Questions and answers on a minibinder for a DUF6795 domain-containing protein

The target is a DUF6795 domain-containing protein from Microbulbifer.

Target sequence: MSIFDTRNAFLFSPSKIKITQNGETFKNLKVIRRWEWKDGLEEDSSYTDEHGFVEFDGIRDPGISQILPIQFFVAQQLAIVINGDEEILWENAKMSPAKNSELDGQPLILNCDINEKEKTYRIGGSDLYTRCRWKTGEKI

Starting binder sequence: MSKYDELPGFSGGNVLIRVAREKAEEDPDLDIEDFLLAELVEMFKEANPNIDLSEEEWRAAAREIVDRILAEFQ

A model of the two together, with the target as the first chain:
């Protein structure tokens, strides 16, 4: 029944991203978001504000197709542009259409320092490669 | 030179391709296609813990994506 209905599918969950460099707010930095669904590679972009934040609305499949859940595989990327060159902040495969499945149900509230080392996290069946960090439910 | 040395940085190829490339460097005799299939099956099983399929059915589900990933390497 509804297992084949992807009408509420998110190709990329909404996100709020703060970008820093060695802990200092990085303003007016171009952030590019990319996702690839089936044969379609798409992107949008925005600039960090005076507090180093950029927000992206969730991407839903506007031509929602019915597929088996086990065929959902969306390549995702966040990149920044520094002096005309791109650097990767986030590479992932979204393995589930569910909102926030990228972080196992946690909202994508990300802190990304451009000098931070990349790490790989195994979440929801996918290896997430990222310089970004997020809260794990611990008190600050 | 391995055909996997030409893998694009993004196209279909997220972290899974990066891992495959590292494995191929360590083991030149590695069957990359078989490795990707096995890895993607495990990824699907972890992402869909409530779905009960045979191993053959899991492999069939992963096949299309593996084929897409490999086809982008030319």
């Amino acid at each position: 029944m509804s297992i084949f209905d992807t009408r509420n599918a998110f190709l990329f969950s909404p996100s709020k991203i703060k970008i820093t460099q060695n802990g200092e707010t990085f303003k007016n930095l171009k952030v590019i978001r990319r996702w690839e669904w089936k044969d379609g590679l798409e992107e949008d972009s925005s600039y960090t504000d005076e507090h180093g934040f950029v927000e992206f609305d969730g991407i839903r499949d506007p031509g929602i197709s019915q597929i088996l859940p086990i065929q959902f595989f969306v390549a995702q990327q966040l990149a920044i542009v520094i002096n005309g060159d791109e650097e990767i902040l986030w590479e992932n495969a979204k393995m589930s259409p569910a909102k926030n499945s990228e972080l196992d149900g946690q909202p994508l509230i990300l802190n990304c320092d451009i000098n931070e080392k990349e790490k790989t996290y195994r979440i929801g069946g996918s290896d997430l490669y990222t310089r970004c960090r997020w809260k794990t439910g611990e008190k600050i | 030179m391995s055909k996997y040395d030409e893998l694009p940085g993004f196209s279909g190829g997220n972290v899974l391709i990066r891992v495959a490339r590292e494995k191929a460097e360590e083991d030149p005799d590695l069957d990359i296609e078989d490795f990707l299939l096995a890895e993607l099956v495990e990824m699907f099983k972890e992402a869909n813990p409530n779905i009960d399929l045979s191993e053959e059915e899991w492999r069939a589900a992963a096949r299309e994506i593996v084929d897409r990933i490999l086809a982008e390497f030319q």

Every structure described here, and every stated effect on binding, comes from computation and not from a laboratory measurement.

Q: Does p.Gly12Pro strengthen or weaken the starting design's complex with the target?

A: It is predicted to do neither, so the starting design remains the running best. Residue 12 sits in the binder's first loop, where the glycine's backbone hydrogen-bonds to the target's Glu36. Proline loses that bond but rests against Glu36 instead. One contact probably makes up for the other, which would fit the level result.

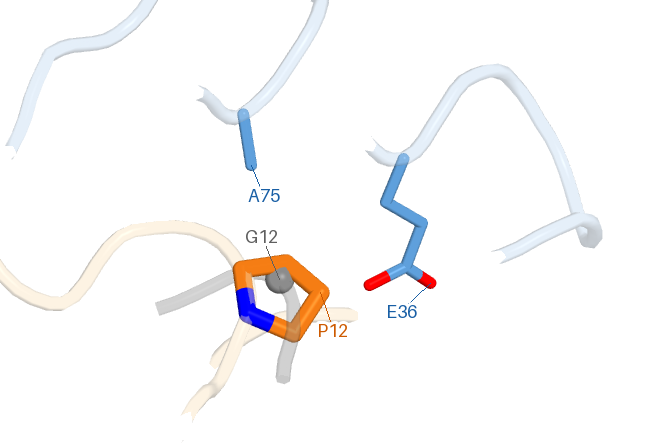
Close-up of p.Gly12Pro with the target's Glu36 and Ala75; the old side chain is gray, the new one orange and the target's residues blue. The close-ups each come from a single predicted structure, whose polar contacts are dashed; the discussion ignores those that don't recur across predictions.

Q: Is binding to the target preserved, improved or reduced following p.Ile65Val?

A: Preserved, according to the prediction, and the change is not carried forward. Ile65 lies on the binder's third helix and presses against the target's Phe73. Valine is slightly smaller but just as greasy, and it keeps that contact. The likely reason for the tie is that Phe73 still meets a branched, water-avoiding side chain.

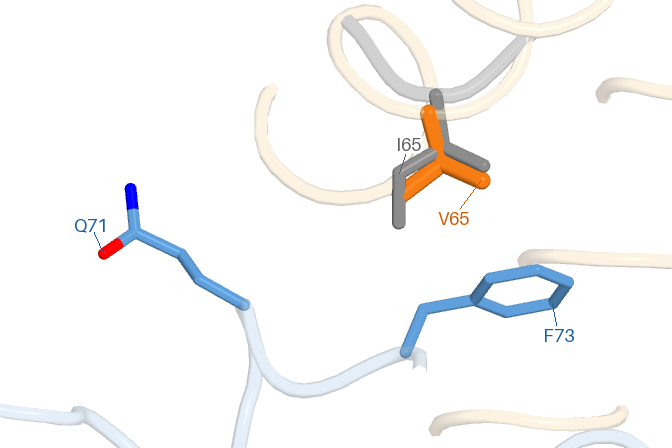
Close-up of p.Ile65Val with the target's Gln71 and Phe73.

Q: Had p.Phe44Lys been chosen, would the binder have held onto the target more firmly?

A: No, it is expected to hold about as firmly as before, and the running best stays as it was. Phe44, on the second helix, nestles against the target's Ile70 and Met95. Lysine keeps the Ile70 contact, and its side chain hydrogen-bonds to the target's backbone at Pro69, Ile70, Phe72 and Met95. These polar bonds may offset the lost aromatic surface. Nearby, the binder's Leu40 trades Phe73 for Met95.

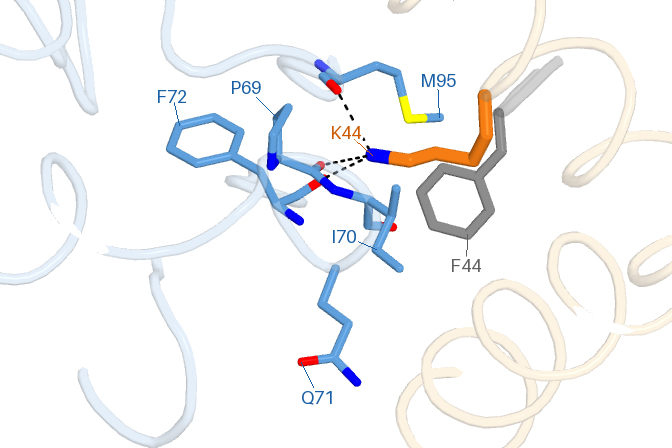
Close-up of p.Phe44Lys with the target's Pro69, Ile70, Gln71, Phe72 and Met95.

Q: I have been asked to check this, so I would be grateful for your help: is the p.Phe44Leu version a better binder than the running best?

A: No, the two are predicted to be on par, and the change is dropped. Leucine at this spot on the second helix touches the same target residues as phenylalanine did, Ile70 and Met95. Both side chains are hydrophobic, so this patch probably does not depend on an aromatic ring.

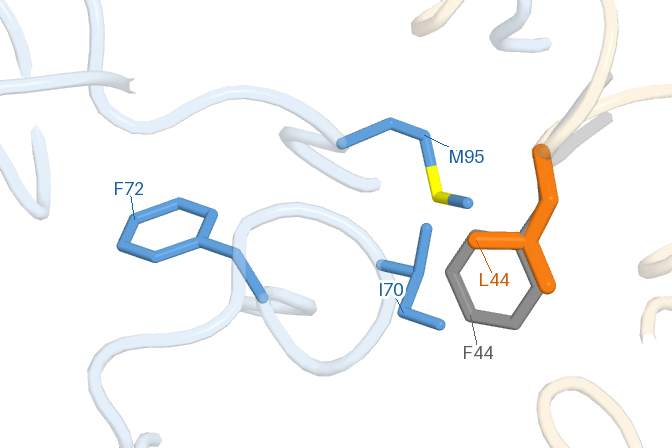
Close-up of p.Phe44Leu with the target's Ile70, Phe72 and Met95.

Q: I am working through a panel of designs and would appreciate your view: does p.Phe10Tyr + p.Ala47Asn make the binder stick better to the target?

A: Yes, the pair is predicted to improve binding, and it becomes the running best. In the first loop, Phe10 covers the target's Arg34, Trp35, Leu41, Ala75, Gln76 and Gln77; tyrosine keeps only Arg34, Leu41 and Gln77. On the second helix, Ala47 just grazes Met95, Gly124 and Gly125, whereas asparagine sits firmly against Met95 and its side chain hydrogen-bonds to the backbone of Gly125. The new polar group may well help, but the changes came together, so neither can be given the credit.

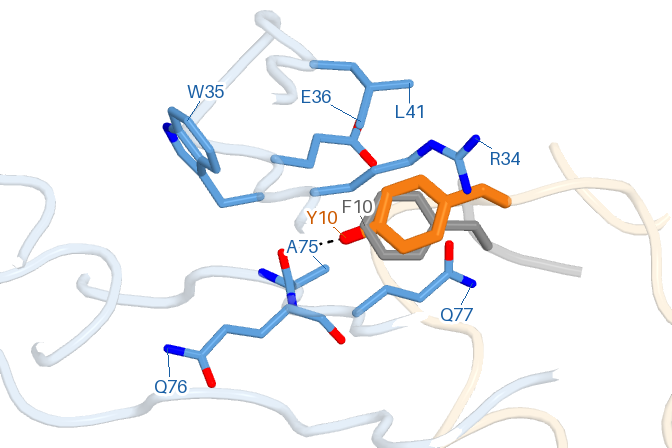
Close-up of p.Phe10Tyr with the target's Arg34, Trp35, Glu36, Leu41, Ala75, Gln76 and Gln77.

Q: What happens to binding if we go with p.Gly9Lys?

A: It is predicted to improve, and lysine is carried forward. Gly9, in the first loop, has no lasting contact with the target. Lysine only brushes Gln77 and Glu86, but its positive charge near the negative Glu86 is a plausible source of the gain. The binder's neighbors shift too: Tyr10 now meets Glu36, Asn14 hydrogen-bonds to Glu91, and Val19 reaches Thr120.

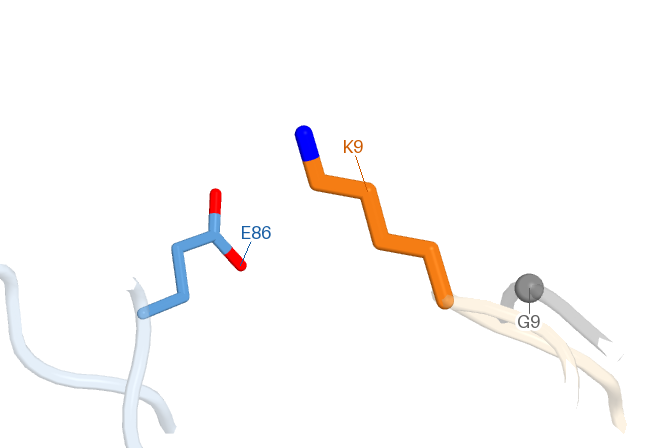
Close-up of p.Gly9Lys with the target's Glu86.

Q: Does p.Tyr10Phe, which restores the original residue, strengthen or weaken the complex with the target?

A: It is predicted to strengthen it, and phenylalanine returns in the new running best. Tyr10 touches Arg34, Glu36, Leu41 and Gln77, and its side chain hydrogen-bonds to the backbone of Ala75. Phenylalanine gives up that bond but regains Trp35, Ala75 and Gln76 while keeping the rest. Broader hydrophobic contact seems to outweigh the single polar bond. This also hints that tyrosine was not what helped when it arrived alongside Asn47, although Lys9 has been added since.

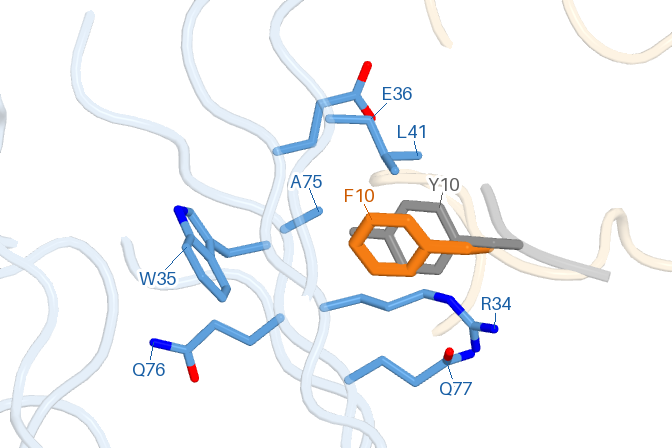
Close-up of p.Tyr10Phe with the target's Arg34, Trp35, Glu36, Leu41, Ala75, Gln76 and Gln77.

Q: Is binding to the target preserved, improved or reduced following p.Glu39Arg?

A: Preserved, by prediction, so Glu39 stays in the running best. This second-helix residue forms a salt bridge with the target's Arg122 but also lies near Asp127, which shares its negative charge. Arginine reverses the arrangement, pairing with Asp127 and crowding Arg122. With one attraction and one repulsion either way, a tie is understandable, even though the binder's Leu16, Glu22 and Met43 each lose a contact.

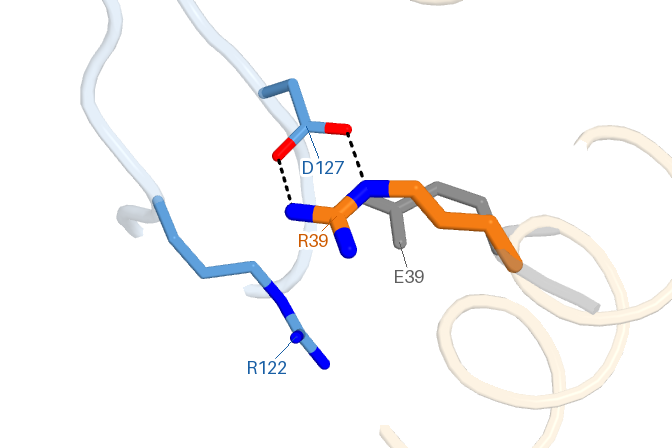
Close-up of p.Glu39Arg with the target's Arg122 and Asp127.

Q: Had p.Gly12Ile been chosen, would the binder have held onto the target more firmly?

A: Yes, more firmly, the prediction says, and isoleucine joins the running best. In this background the loop glycine makes only light contact with Glu36, Phe73, Ala75 and Ala93. Isoleucine settles against Glu36 and Ala75. Its added hydrophobic surface on Ala75, which proline did not reach in the starting design, may explain the gain. It comes despite Phe10 losing Gln76 and Asn47 losing its packing on Gly125.

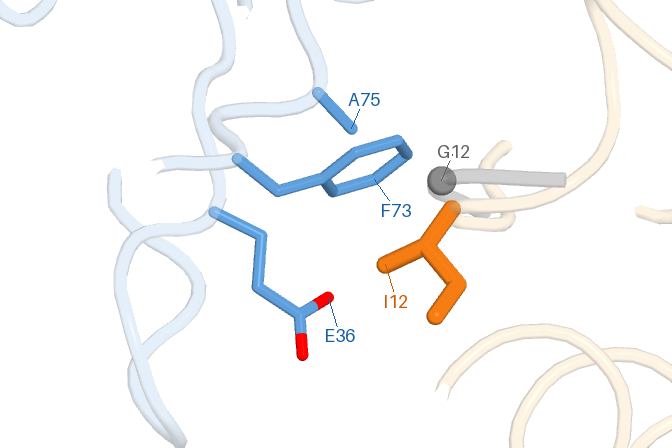
Close-up of p.Gly12Ile with the target's Glu36, Phe73 and Ala75.

Q: A colleague wants this checked, and I would value your help: is the p.Ile65Leu version a better binder than the running best?

A: No, they are predicted to be on par, and Ile65 is retained. Leucine, like isoleucine, rests on the target's Phe73 from the third helix. The binder's Leu40 lets go of Phe73, without a visible cost. Similar size and greasiness probably account for the tie, as they could for valine.

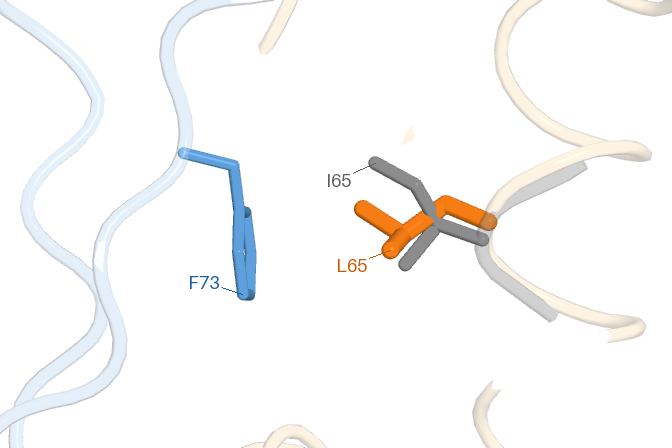
Close-up of p.Ile65Leu with the target's Phe73.

Q: Next on my panel, does p.Glu46Tyr make the binder stick better to the target?

A: No, it is predicted to make binding worse, and the change is rejected. Glu46, on the second helix, forms a salt bridge with the target's Arg122 and lies against Gly125. Tyrosine keeps Gly125 and adds Gly124, but it carries no charge to pair with Arg122. Losing that attraction is the likeliest reason for the drop. Ile12, Leu40 and Met43 of the binder also lose contacts.

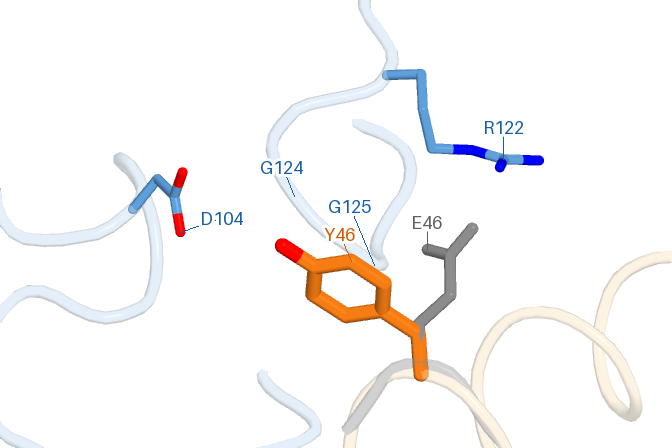
Close-up of p.Glu46Tyr with the target's Asp104, Arg122, Gly124 and Gly125.

Q: What happens to binding if we go with p.Leu16Ile?

A: It gets much weaker, according to the prediction, and Leu16 stays. Leu16 sits on the first helix against the target's Asp127, which isoleucine hardly reaches. Met43 also loses Arg122 and Asp127, and Leu53 loses Met1. The two side chains are equally hydrophobic, so the difference in branching may matter, but the contacts do not fully explain so large a fall.

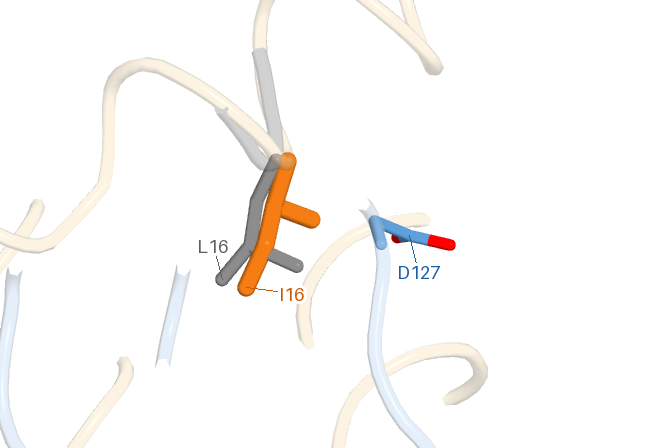
Close-up of p.Leu16Ile with the target's Asp127.

Q: Does p.Met43Phe strengthen or weaken the complex with the target?

A: It is predicted to weaken it greatly, so methionine is kept. Met43, on the second helix, lies against the target's Met95, Arg122, Gly125, Ser126 and Asp127, and phenylalanine touches all of the same residues. The losses are elsewhere: Leu16 leaves Asp127, Arg18 loses its hydrogen bond to Tyr129, and Glu22 leaves Thr120. A bulkier, more rigid ring may be pushing the first helix out of place.

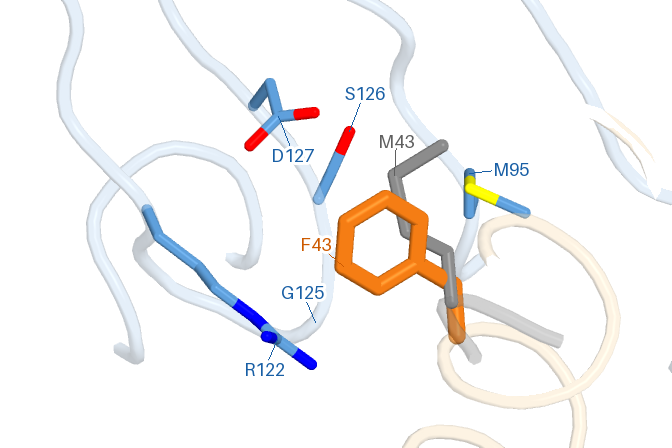
Close-up of p.Met43Phe with the target's Met95, Arg122, Gly125, Ser126 and Asp127.

Q: Is binding to the target preserved, improved or reduced following p.Glu22His?

A: Reduced, the prediction says, and Glu22 remains. From the first helix, Glu22 hydrogen-bonds to the target's Thr120 and rests against it. Histidine only skims Thr120, and Arg18 loses its hydrogen bond to Tyr129. The missing polar contacts are a reasonable explanation for the weaker result.

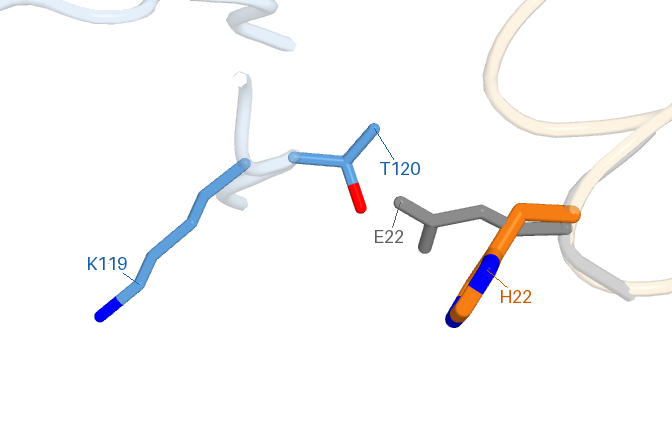
Close-up of p.Glu22His with the target's Lys119 and Thr120.

Q: Had p.Leu40Met + p.Met43Phe been chosen, would the binder have held onto the target more firmly?

A: No, far less firmly, as modelled, and neither change is kept. In the running best, Leu40 presses on the target's Phe73, while Met43 covers Met95 through Asp127 along the neighboring surface. With both replaced, the model cannot place either new side chain reliably, so there are no contacts to reason from. Phenylalanine at 43 was already predicted to be very harmful alone; what methionine at 40 does remains unknown.

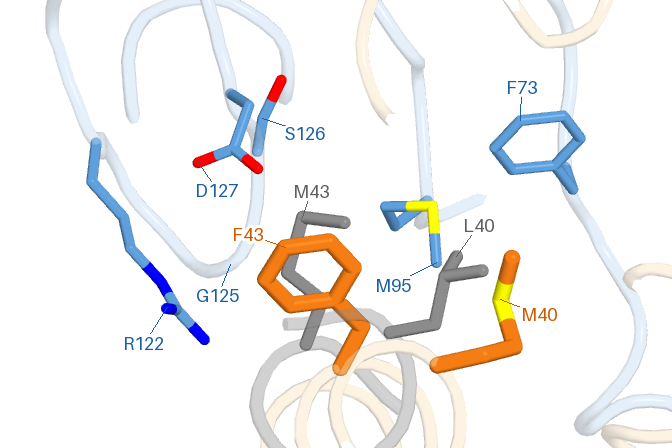
Close-up of p.Met43Phe + p.Leu40Met with the target's Phe73, Met95, Arg122, Gly125, Ser126 and Asp127.

Q: One more check, if you would be so kind: is the p.Ile65Ala version a better binder than the running best?

A: No, it is predicted to be a much poorer binder, and Ile65 stays. Alanine still touches the target's Phe73, but it is far smaller than isoleucine, valine or leucine, and probably fills too little space. Ile12 and Ile69 move onto Phe73, yet Ile12 leaves Glu36 and Met43 leaves Arg122 and Asp127.

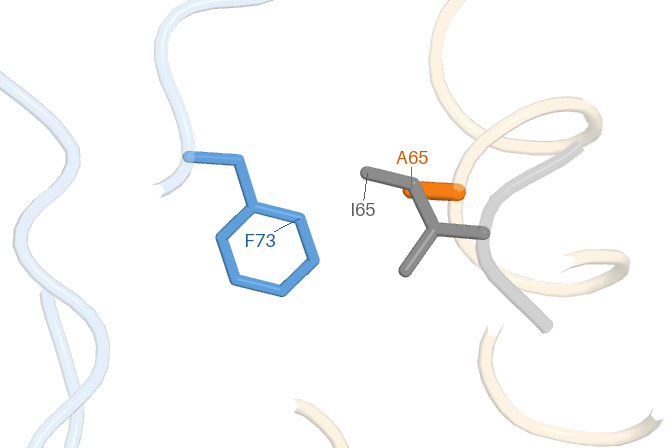
Close-up of p.Ile65Ala with the target's Phe73.

Q: Which design comes out on top?

A: The running best set by p.Gly12Ile is never overtaken. It differs from the start by Lys9, Ile12 and Asn47, with Phe10 back in its original form, and it is predicted to bind far better than the starting design.

Final binder sequence: MSKYDELPKFSIGNVLIRVAREKAEEDPDLDIEDFLLAELVEMFKENNPNIDLSEEEWRAAAREIVDRILAEFQ

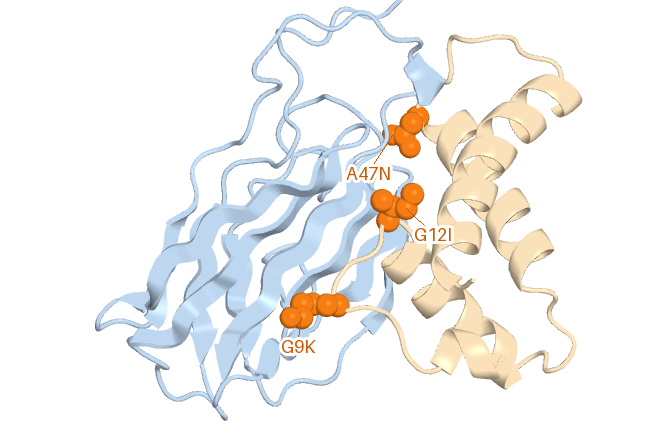
The whole final complex, with the target pale blue, the binder pale orange and the side chains that differ from the start shown as orange spheres.

Q: What does this target want from a binder?

A: The predictions favor a first loop that covers the strands around the target's Arg34, Glu36 and Ala75. Phenylalanine suits position 10 better than tyrosine, isoleucine suits position 12 better than glycine, and lysine at 9 can pair with Glu86. Asparagine at 47 probably helps near Gly125, though it was never tested alone.

On the helices, keep Leu16 and Met43, since isoleucine and phenylalanine in their places are predicted to be costly. Position 65 needs a mid-sized hydrophobic side chain against Phe73: valine, isoleucine and leucine all serve, while alanine is too small. Position 44 is more forgiving, accepting phenylalanine, leucine or lysine.

For charge, keep Glu46 opposite Arg122 and Glu22 beside Thr120. Position 39 tolerates either sign, because Arg122 and Asp127 are both close by. Avoid giving up a charged partner for an uncharged ring, and do not assume that an unchanged set of contacts means unchanged binding: phenylalanine at 43 touches everything methionine did and is still predicted to fare far worse.